Student: What is the target, and where does the binder sit on it?

Tutor: It is a thioredoxin from an unclassified Sphingomonas, possibly a single domain of that protein. The binder is a nanobody, modelled against a patch of loops with neighbouring helix and strand residues. All structures and outcomes here are model predictions, and none has been tested by experiment.

Student: The target sequence is: MTTTIQSAGADDFNRLVLSAQGLGLVDFWAPWCGPCRAMAPALEDLAADYAGDCAIIKVDIEAHPDLGKQFNIGSLPTLVLFRDGAEIARVIGNKSRTQLAALLDENL

The starting nanobody is: EVQLVESGGGLVQTGDSLRLSCAASGSTSSLGSMAWFRQAPGKQRELVARVTRGLSTRYADFAKVRFTISRDTAKQTVYLQMSSLRPEDTAVYYCAVTANFRKYWGQGTQVTVSS

Numbering runs sequentially along each chain, with no antibody scheme. Taking the starting design as the reference, what about binder arginine 50 to isoleucine?

Tutor: Arg50, in CDR2, rests against target Leu108. The mutant ranks far lower. Isoleucine hardly reaches that leucine, and a new salt bridge from binder Arg58 to target Asp105 does not compensate. Arginine's length or charge probably matters here.

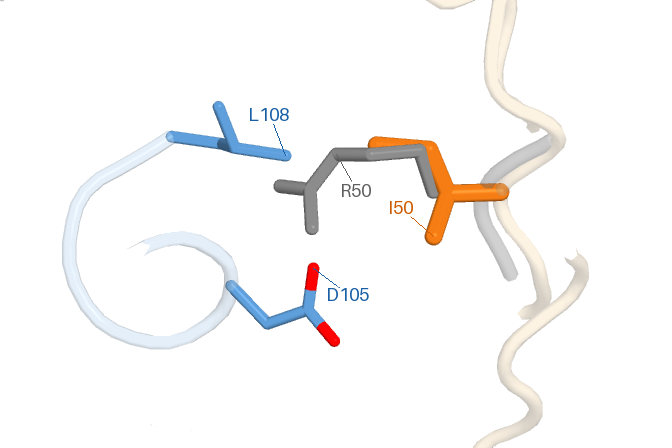
Arginine 50 to isoleucine near target Asp105 and Leu108, with the old side chain gray, the new one orange and target residues blue. Dashes in these pictures mark polar contacts in a single prediction; a bond that most other predictions lack is treated as absent in the text.

Student: And serine 56 to arginine?

Tutor: This CDR2 serine hydrogen-bonds to target Asp49. The mutant scores below the reference. Arginine bonds to target Tyr50 instead, but brings its positive charge close to target Arg97, while binder Thr52 and Gly54 lose hydrogen bonds to Asp49. Binder Arg50 gains a bond to the target's Asp105 backbone, but repulsion and the disturbed network likely outweigh it.

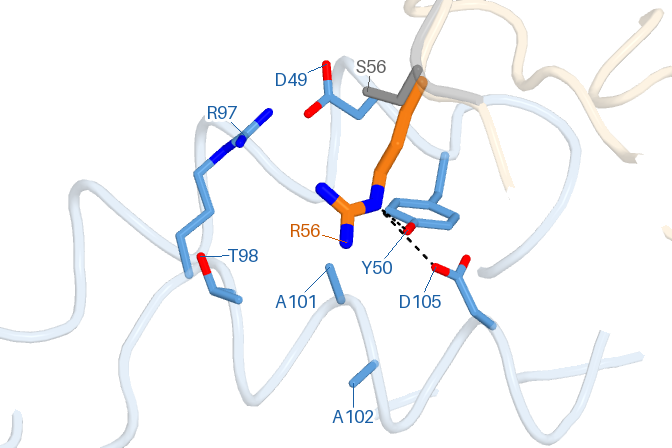
Serine 56 to arginine, with target residues including Asp49, Tyr50 and Arg97.

Student: What does arginine 50 to methionine do?

Tutor: It replaces the arginine lying against target Leu108, and is predicted to be strongly deleterious. Methionine keeps that packing, so nonpolar contact alone seems insufficient. Like isoleucine, it lacks a charged, hydrogen-bonding tip to suit the nearby target Asp105.

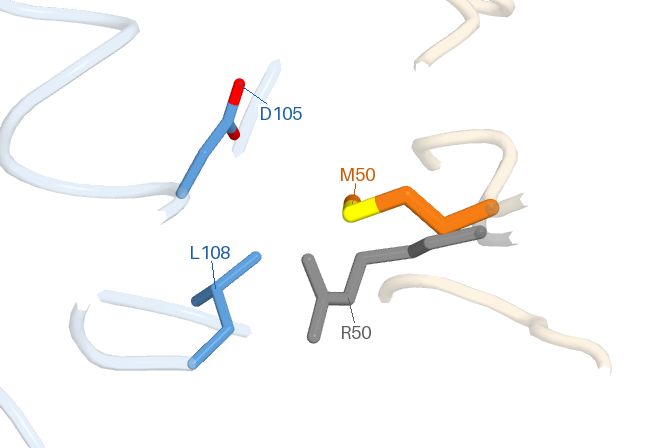
Arginine 50 to methionine, with target Asp105 and Leu108.

Student: How about arginine 102 to threonine?

Tutor: Arg102, in CDR3, leans on target Gln21. The mutation is predicted to be neutral. Threonine only grazes Gln21, which suggests that the arginine's contact contributes little.

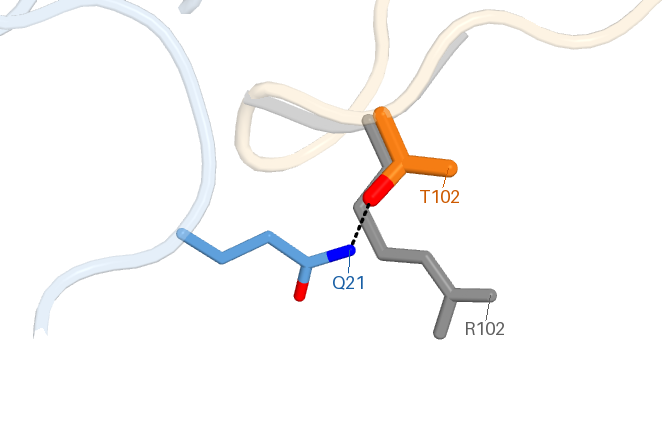
Arginine 102 to threonine, with target Gln21.

Student: And arginine 53 to threonine?

Tutor: Binder Arg53, in CDR2, sits against target Ala51. This mutant ranks about level with the reference. Threonine keeps the contact and adds hydrogen bonds to the backbone of target Asp49 and Ala51, while binder Phe101 loses its backbone bond to target Gly52 and its contact with Ala55. Gains and losses may cancel.

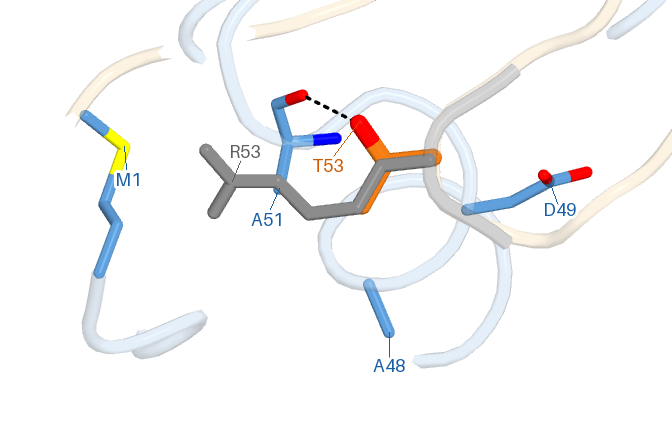
Arginine 53 to threonine, with target Met1, Ala48, Asp49 and Ala51.

Student: What happens with arginine 102 to glutamine?

Tutor: The arginine again starts out against target Gln21. The mutant ranks higher and becomes the reference. Glutamine keeps the packing and hydrogen-bonds to Gln21, and neighbouring binder Phe101 now touches target Gly22. An amide can both donate and accept hydrogen bonds, which may help the loop settle.

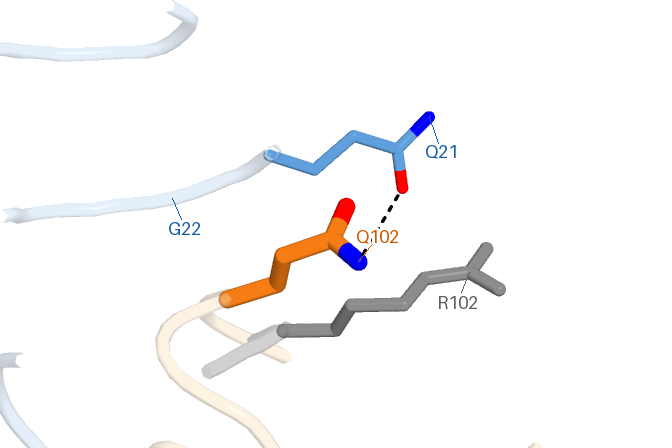
Arginine 102 to glutamine, with target Gln21 and Gly22.

Student: With Gln102 carried forward, what about phenylalanine 101 to serine?

Tutor: This CDR3 residue lies across target Gly22, Gly52, Asp53, Cys54 and Ala55, and pairs backbone to backbone with Leu23 and Gly52. The mutant is expected to be a weaker binder. Serine retains the Gly22 contact and Gly52 bond, and bonds to the Asp53 backbone, but loses the remaining packing and the Leu23 bond. It is probably too small to cover this surface.

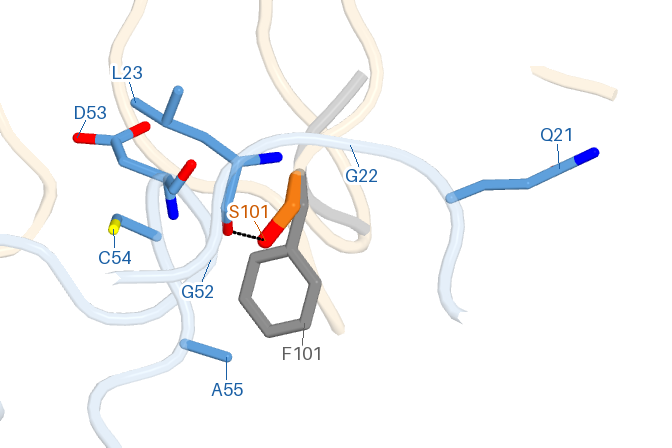
Phenylalanine 101 to serine, with target Gln21 to Leu23 and Gly52 to Ala55.

Student: What about glycine 32 to aspartate?

Tutor: Gly32, in CDR1, just brushes target Ala51, Gly52 and Asp53. By the model, the mutant is much less likely to bind. It has no reliable placement, so its contacts cannot be read. Plausibly, a side chain crowds the target loop, or its negative charge repels Asp53.

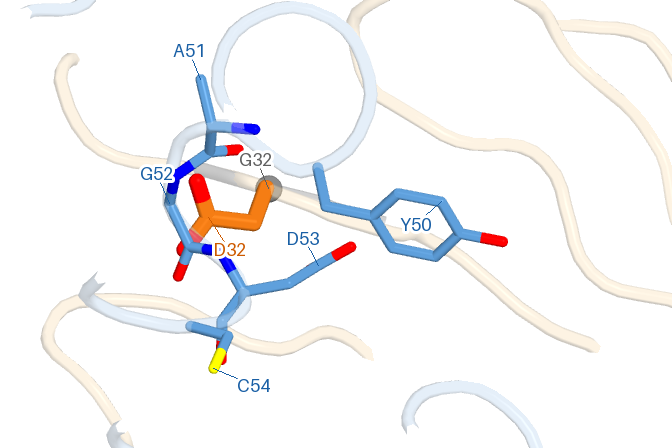
Glycine 32 to aspartate, laid onto the earlier design's pose, with target Tyr50 to Cys54.

Student: And lysine 103 to methionine?

Tutor: Lys103, in CDR3, lies against target Leu108 and hydrogen-bonds to its backbone. The mutant scores far below the reference, and the model cannot place it with confidence. Methionine has similar reach but no amino group, so I infer that the polar interaction matters.

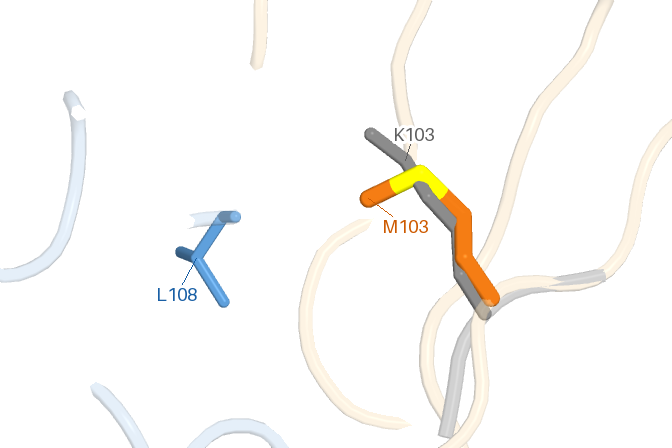
Lysine 103 to methionine, laid onto the earlier design's pose, with target Leu108.

Student: How does serine 56 to arginine fare in the Gln102 background?

Tutor: The serine still hydrogen-bonds to target Asp49. Here the mutant ranks much lower. Arginine presses against target Asp49 and Tyr50 without that bond, again close to Arg97. Binder Thr52 loses its packing and side-chain bond with Asp49, and Phe101 leaves target Gly22. A bulky cation seems to disrupt this corner in both backgrounds.

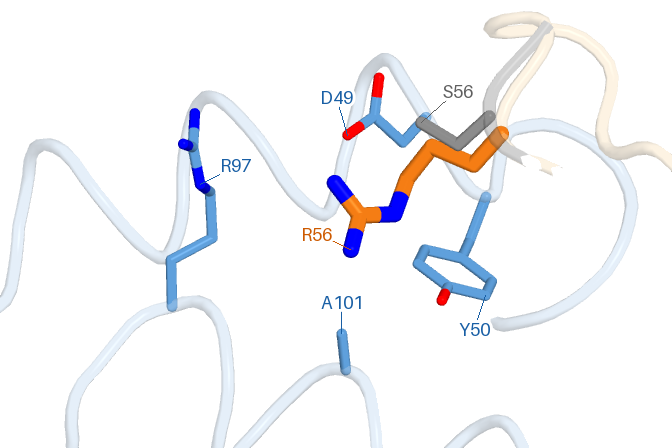
Serine 56 to arginine, with target Asp49, Tyr50, Arg97 and Ala101.

Student: What about serine 30 to aspartate?

Tutor: Ser30, in CDR1, has only a glancing contact with target Gly52. The mutation is predicted to be deleterious. Aspartate touches just as lightly, but binder Phe101 and Gln102 lose their packing with target Gly22 and Gln21, respectively. Negative charge may be unwelcome facing an acidic site, though the local contacts do not establish that.

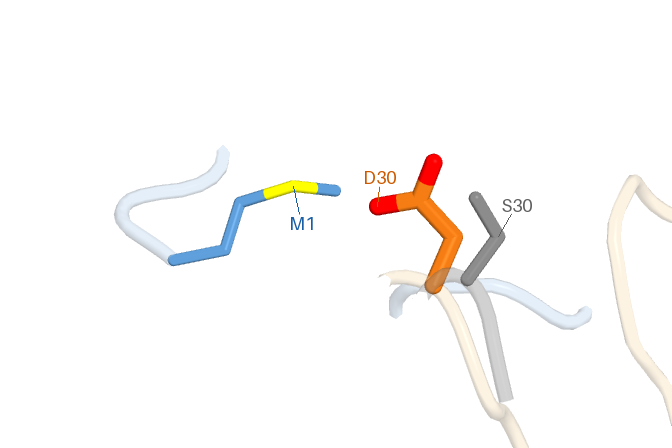
Serine 30 to aspartate, with target Met1.

Student: And the binder's threonine 98 to lysine?

Tutor: That CDR3 threonine nestles against target Asp53. The mutant is expected to be a much weaker binder. Despite its complementary charge, lysine only skims Asp53, along with target Gly52 and Leu108. Binder Thr52 and Phe101 lose bonds to the target backbone, and Gln102 comes away from target Gln21. The long side chain probably does not fit.

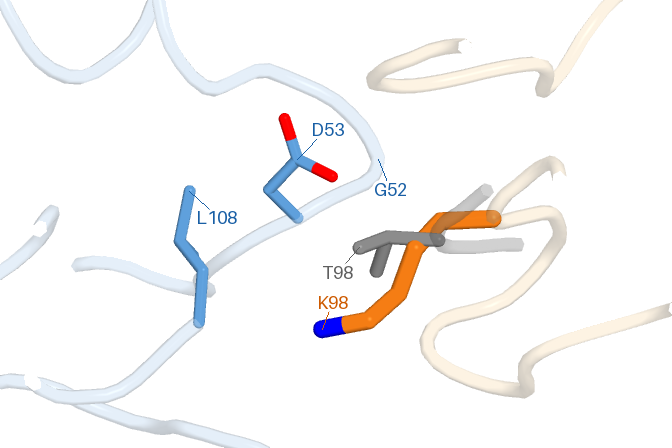
Binder threonine 98 to lysine, with target Gly52, Asp53 and Leu108.

Student: What does serine 30 to asparagine do?

Tutor: The serine, as before, is scarcely in touch with target Gly52. This mutant scores above the reference and replaces it. Asparagine makes the same faint contact, so the contacts do not explain the gain. Since the similarly sized aspartate ranks lower, staying uncharged may matter.

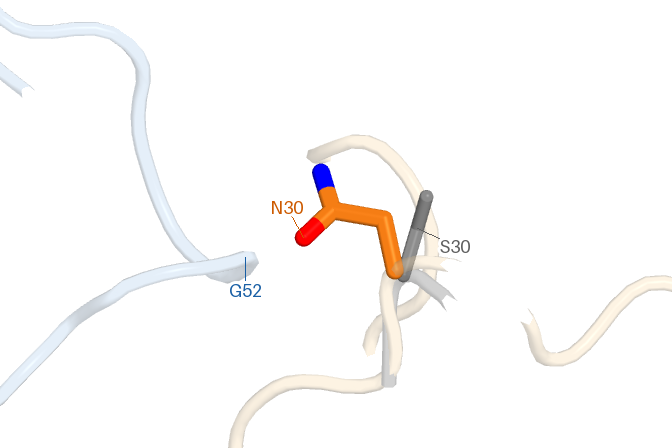
Serine 30 to asparagine, with target Gly52.

Student: The reference now carries Asn30 and Gln102. What about glutamine 102 back to arginine?

Tutor: In this reference, the glutamine rests on target Gln21 without a steady hydrogen bond. The reversal is predicted to be neutral, so Gln102 stays. Arginine both packs and hydrogen-bonds with Gln21. Glutamine's earlier advantage therefore seems to depend on background, and that bond alone is unlikely to explain it.

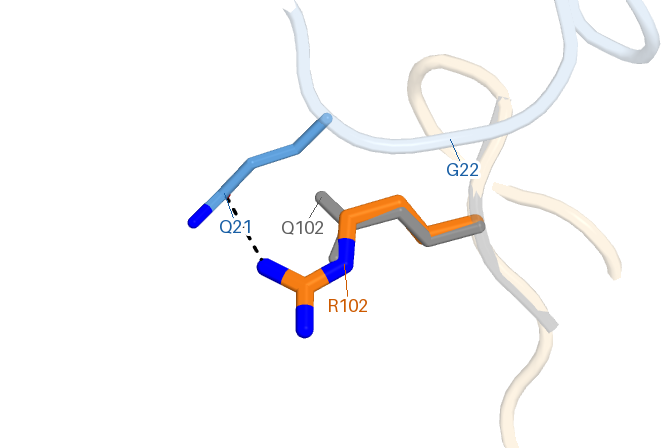
Glutamine 102 to arginine, with target Gln21 and Gly22.

Student: And glutamine 102 to glycine?

Tutor: That removes the side chain lying against target Gln21, and the mutant ranks lower. Glycine keeps no lasting target contact. Binder Phe101 leaves target Gly22, and Arg50 loses the salt bridge to target Asp105 and the bond to the Leu108 backbone that it has in the reference. Binder Gly54 does gain a bond to target Asp49. Since threonine is tolerated earlier with little contact, glycine's flexibility may be the problem.

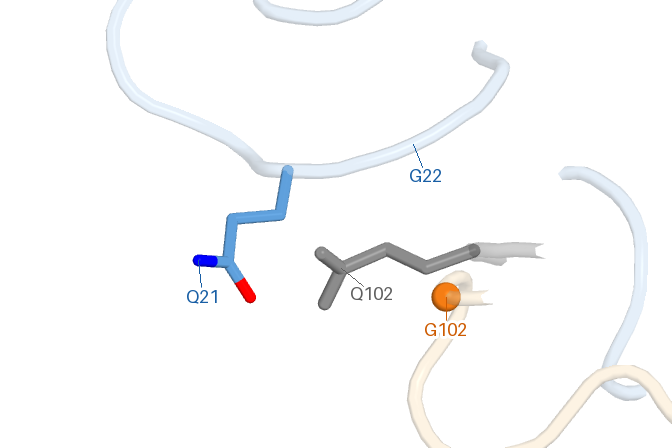
Glutamine 102 to glycine, with target Gln21 and Gly22.

Student: How about serine 33 to lysine?

Tutor: Ser33, in CDR1, hydrogen-bonds to target Asp53 through both backbone and side chain. The model makes this mutant far less likely to bind and finds no dependable arrangement for the complex. Lysine could attract aspartate, but is probably too long for a position that close.

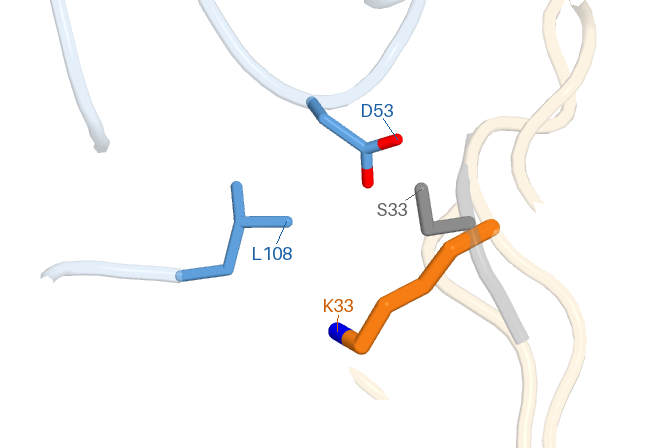
Serine 33 to lysine, with target Asp53 and Leu108.

Student: What about phenylalanine 101 to leucine?

Tutor: The phenylalanine spans target Gly22 and Gly52 through Ala55, with backbone bonds to Leu23 and Gly52. The mutant scores below the reference. Leucine holds target Gly52, Asp53 and Cys54 but gives up Gly22, Leu23 and Ala55. Binder Gly54 and Gln102 gain hydrogen bonds, while Arg50 and Lys103 loosen their hold on target Leu108. Together with serine, this suggests that the ring's breadth matters beyond simple hydrophobicity.

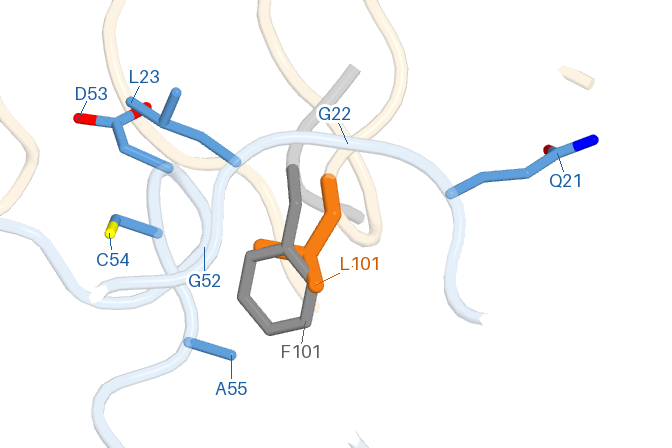
Phenylalanine 101 to leucine, with target Gln21 to Leu23 and Gly52 to Ala55.

Student: How does binder threonine 98 to lysine fare with Asn30 present?

Tutor: The threonine still sits against target Asp53, and the mutation is again predicted to be strongly deleterious. Lysine makes only fleeting contacts. Binder Gly54 gains a bond to target Asp49, but Phe101 loses its backbone pairing with target Leu23 and Gly52, and Arg50 its bond to Leu108. Crowding that displaces CDR3 would fit both backgrounds.

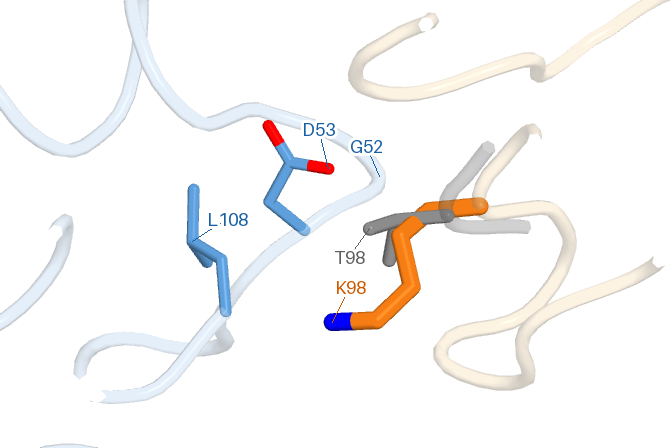
Binder threonine 98 to lysine in the Asn30 background, with target Gly52, Asp53 and Leu108.

Student: And arginine 53 to phenylalanine?

Tutor: Binder Arg53 lies against target Ala51. The mutant ranks lower. Phenylalanine keeps that contact, and binder Gly54 and Gln102 gain hydrogen bonds, but Arg50 loses its salt bridge and Phe101 loses target Gly22 and Leu23. Threonine's earlier tolerance suggests that charge is dispensable here, while a rigid ring may shift the binder.

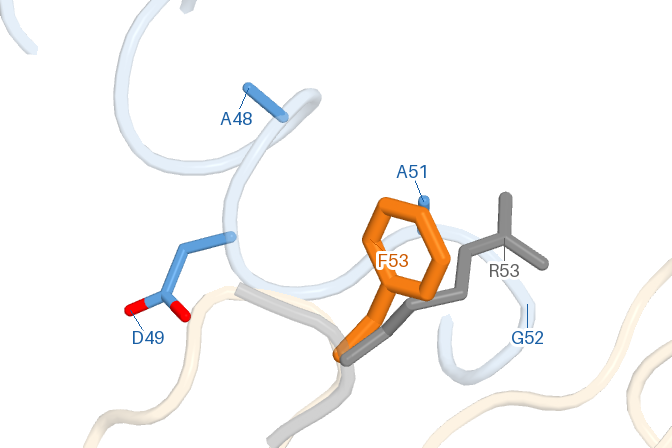
Arginine 53 to phenylalanine, with target Ala48, Asp49, Ala51 and Gly52.

Student: Which design is best overall?

Tutor: The one carrying serine 30 to asparagine and arginine 102 to glutamine. It ranks higher than the start, and its interface is predicted with confidence.

Its sequence is: EVQLVESGGGLVQTGDSLRLSCAASGSTSNLGSMAWFRQAPGKQRELVARVTRGLSTRYADFAKVRFTISRDTAKQTVYLQMSSLRPEDTAVYYCAVTANFQKYWGQGTQVTVSS

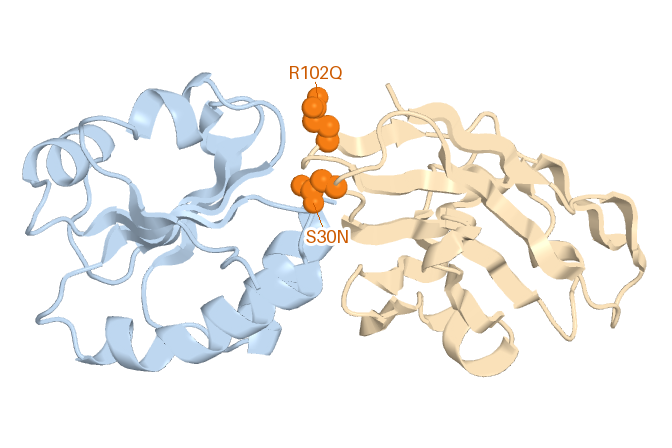
The final complex, with the target pale blue, the binder pale orange and the side chains that differ from the start as orange spheres.

Student: So what does this target want from a binder?

Tutor: The predictions favor compact residues facing its aspartates: binder Ser33 and Thr98 at target Asp53, and binder Thr52, Gly54 and Ser56 around target Asp49. They favor a broad ring at binder 101, covering target Gly22 and Gly52 through Ala55. Binder Arg50 and Lys103 supply long, positive side chains that pack against target Leu108 and bond to its backbone, with Arg50 also pairing with target Asp105. At the edges, asparagine is favored at binder 30, glutamine or arginine at 102, and arginine or threonine at 53.

They disfavor long cations at binder 33, 56 and 98, even beside a target aspartate, as well as aspartate at 30 or 32. Nonpolar replacements at 50 or 103, smaller side chains at 101, glycine at 102 and phenylalanine at 53 are also predicted to weaken binding.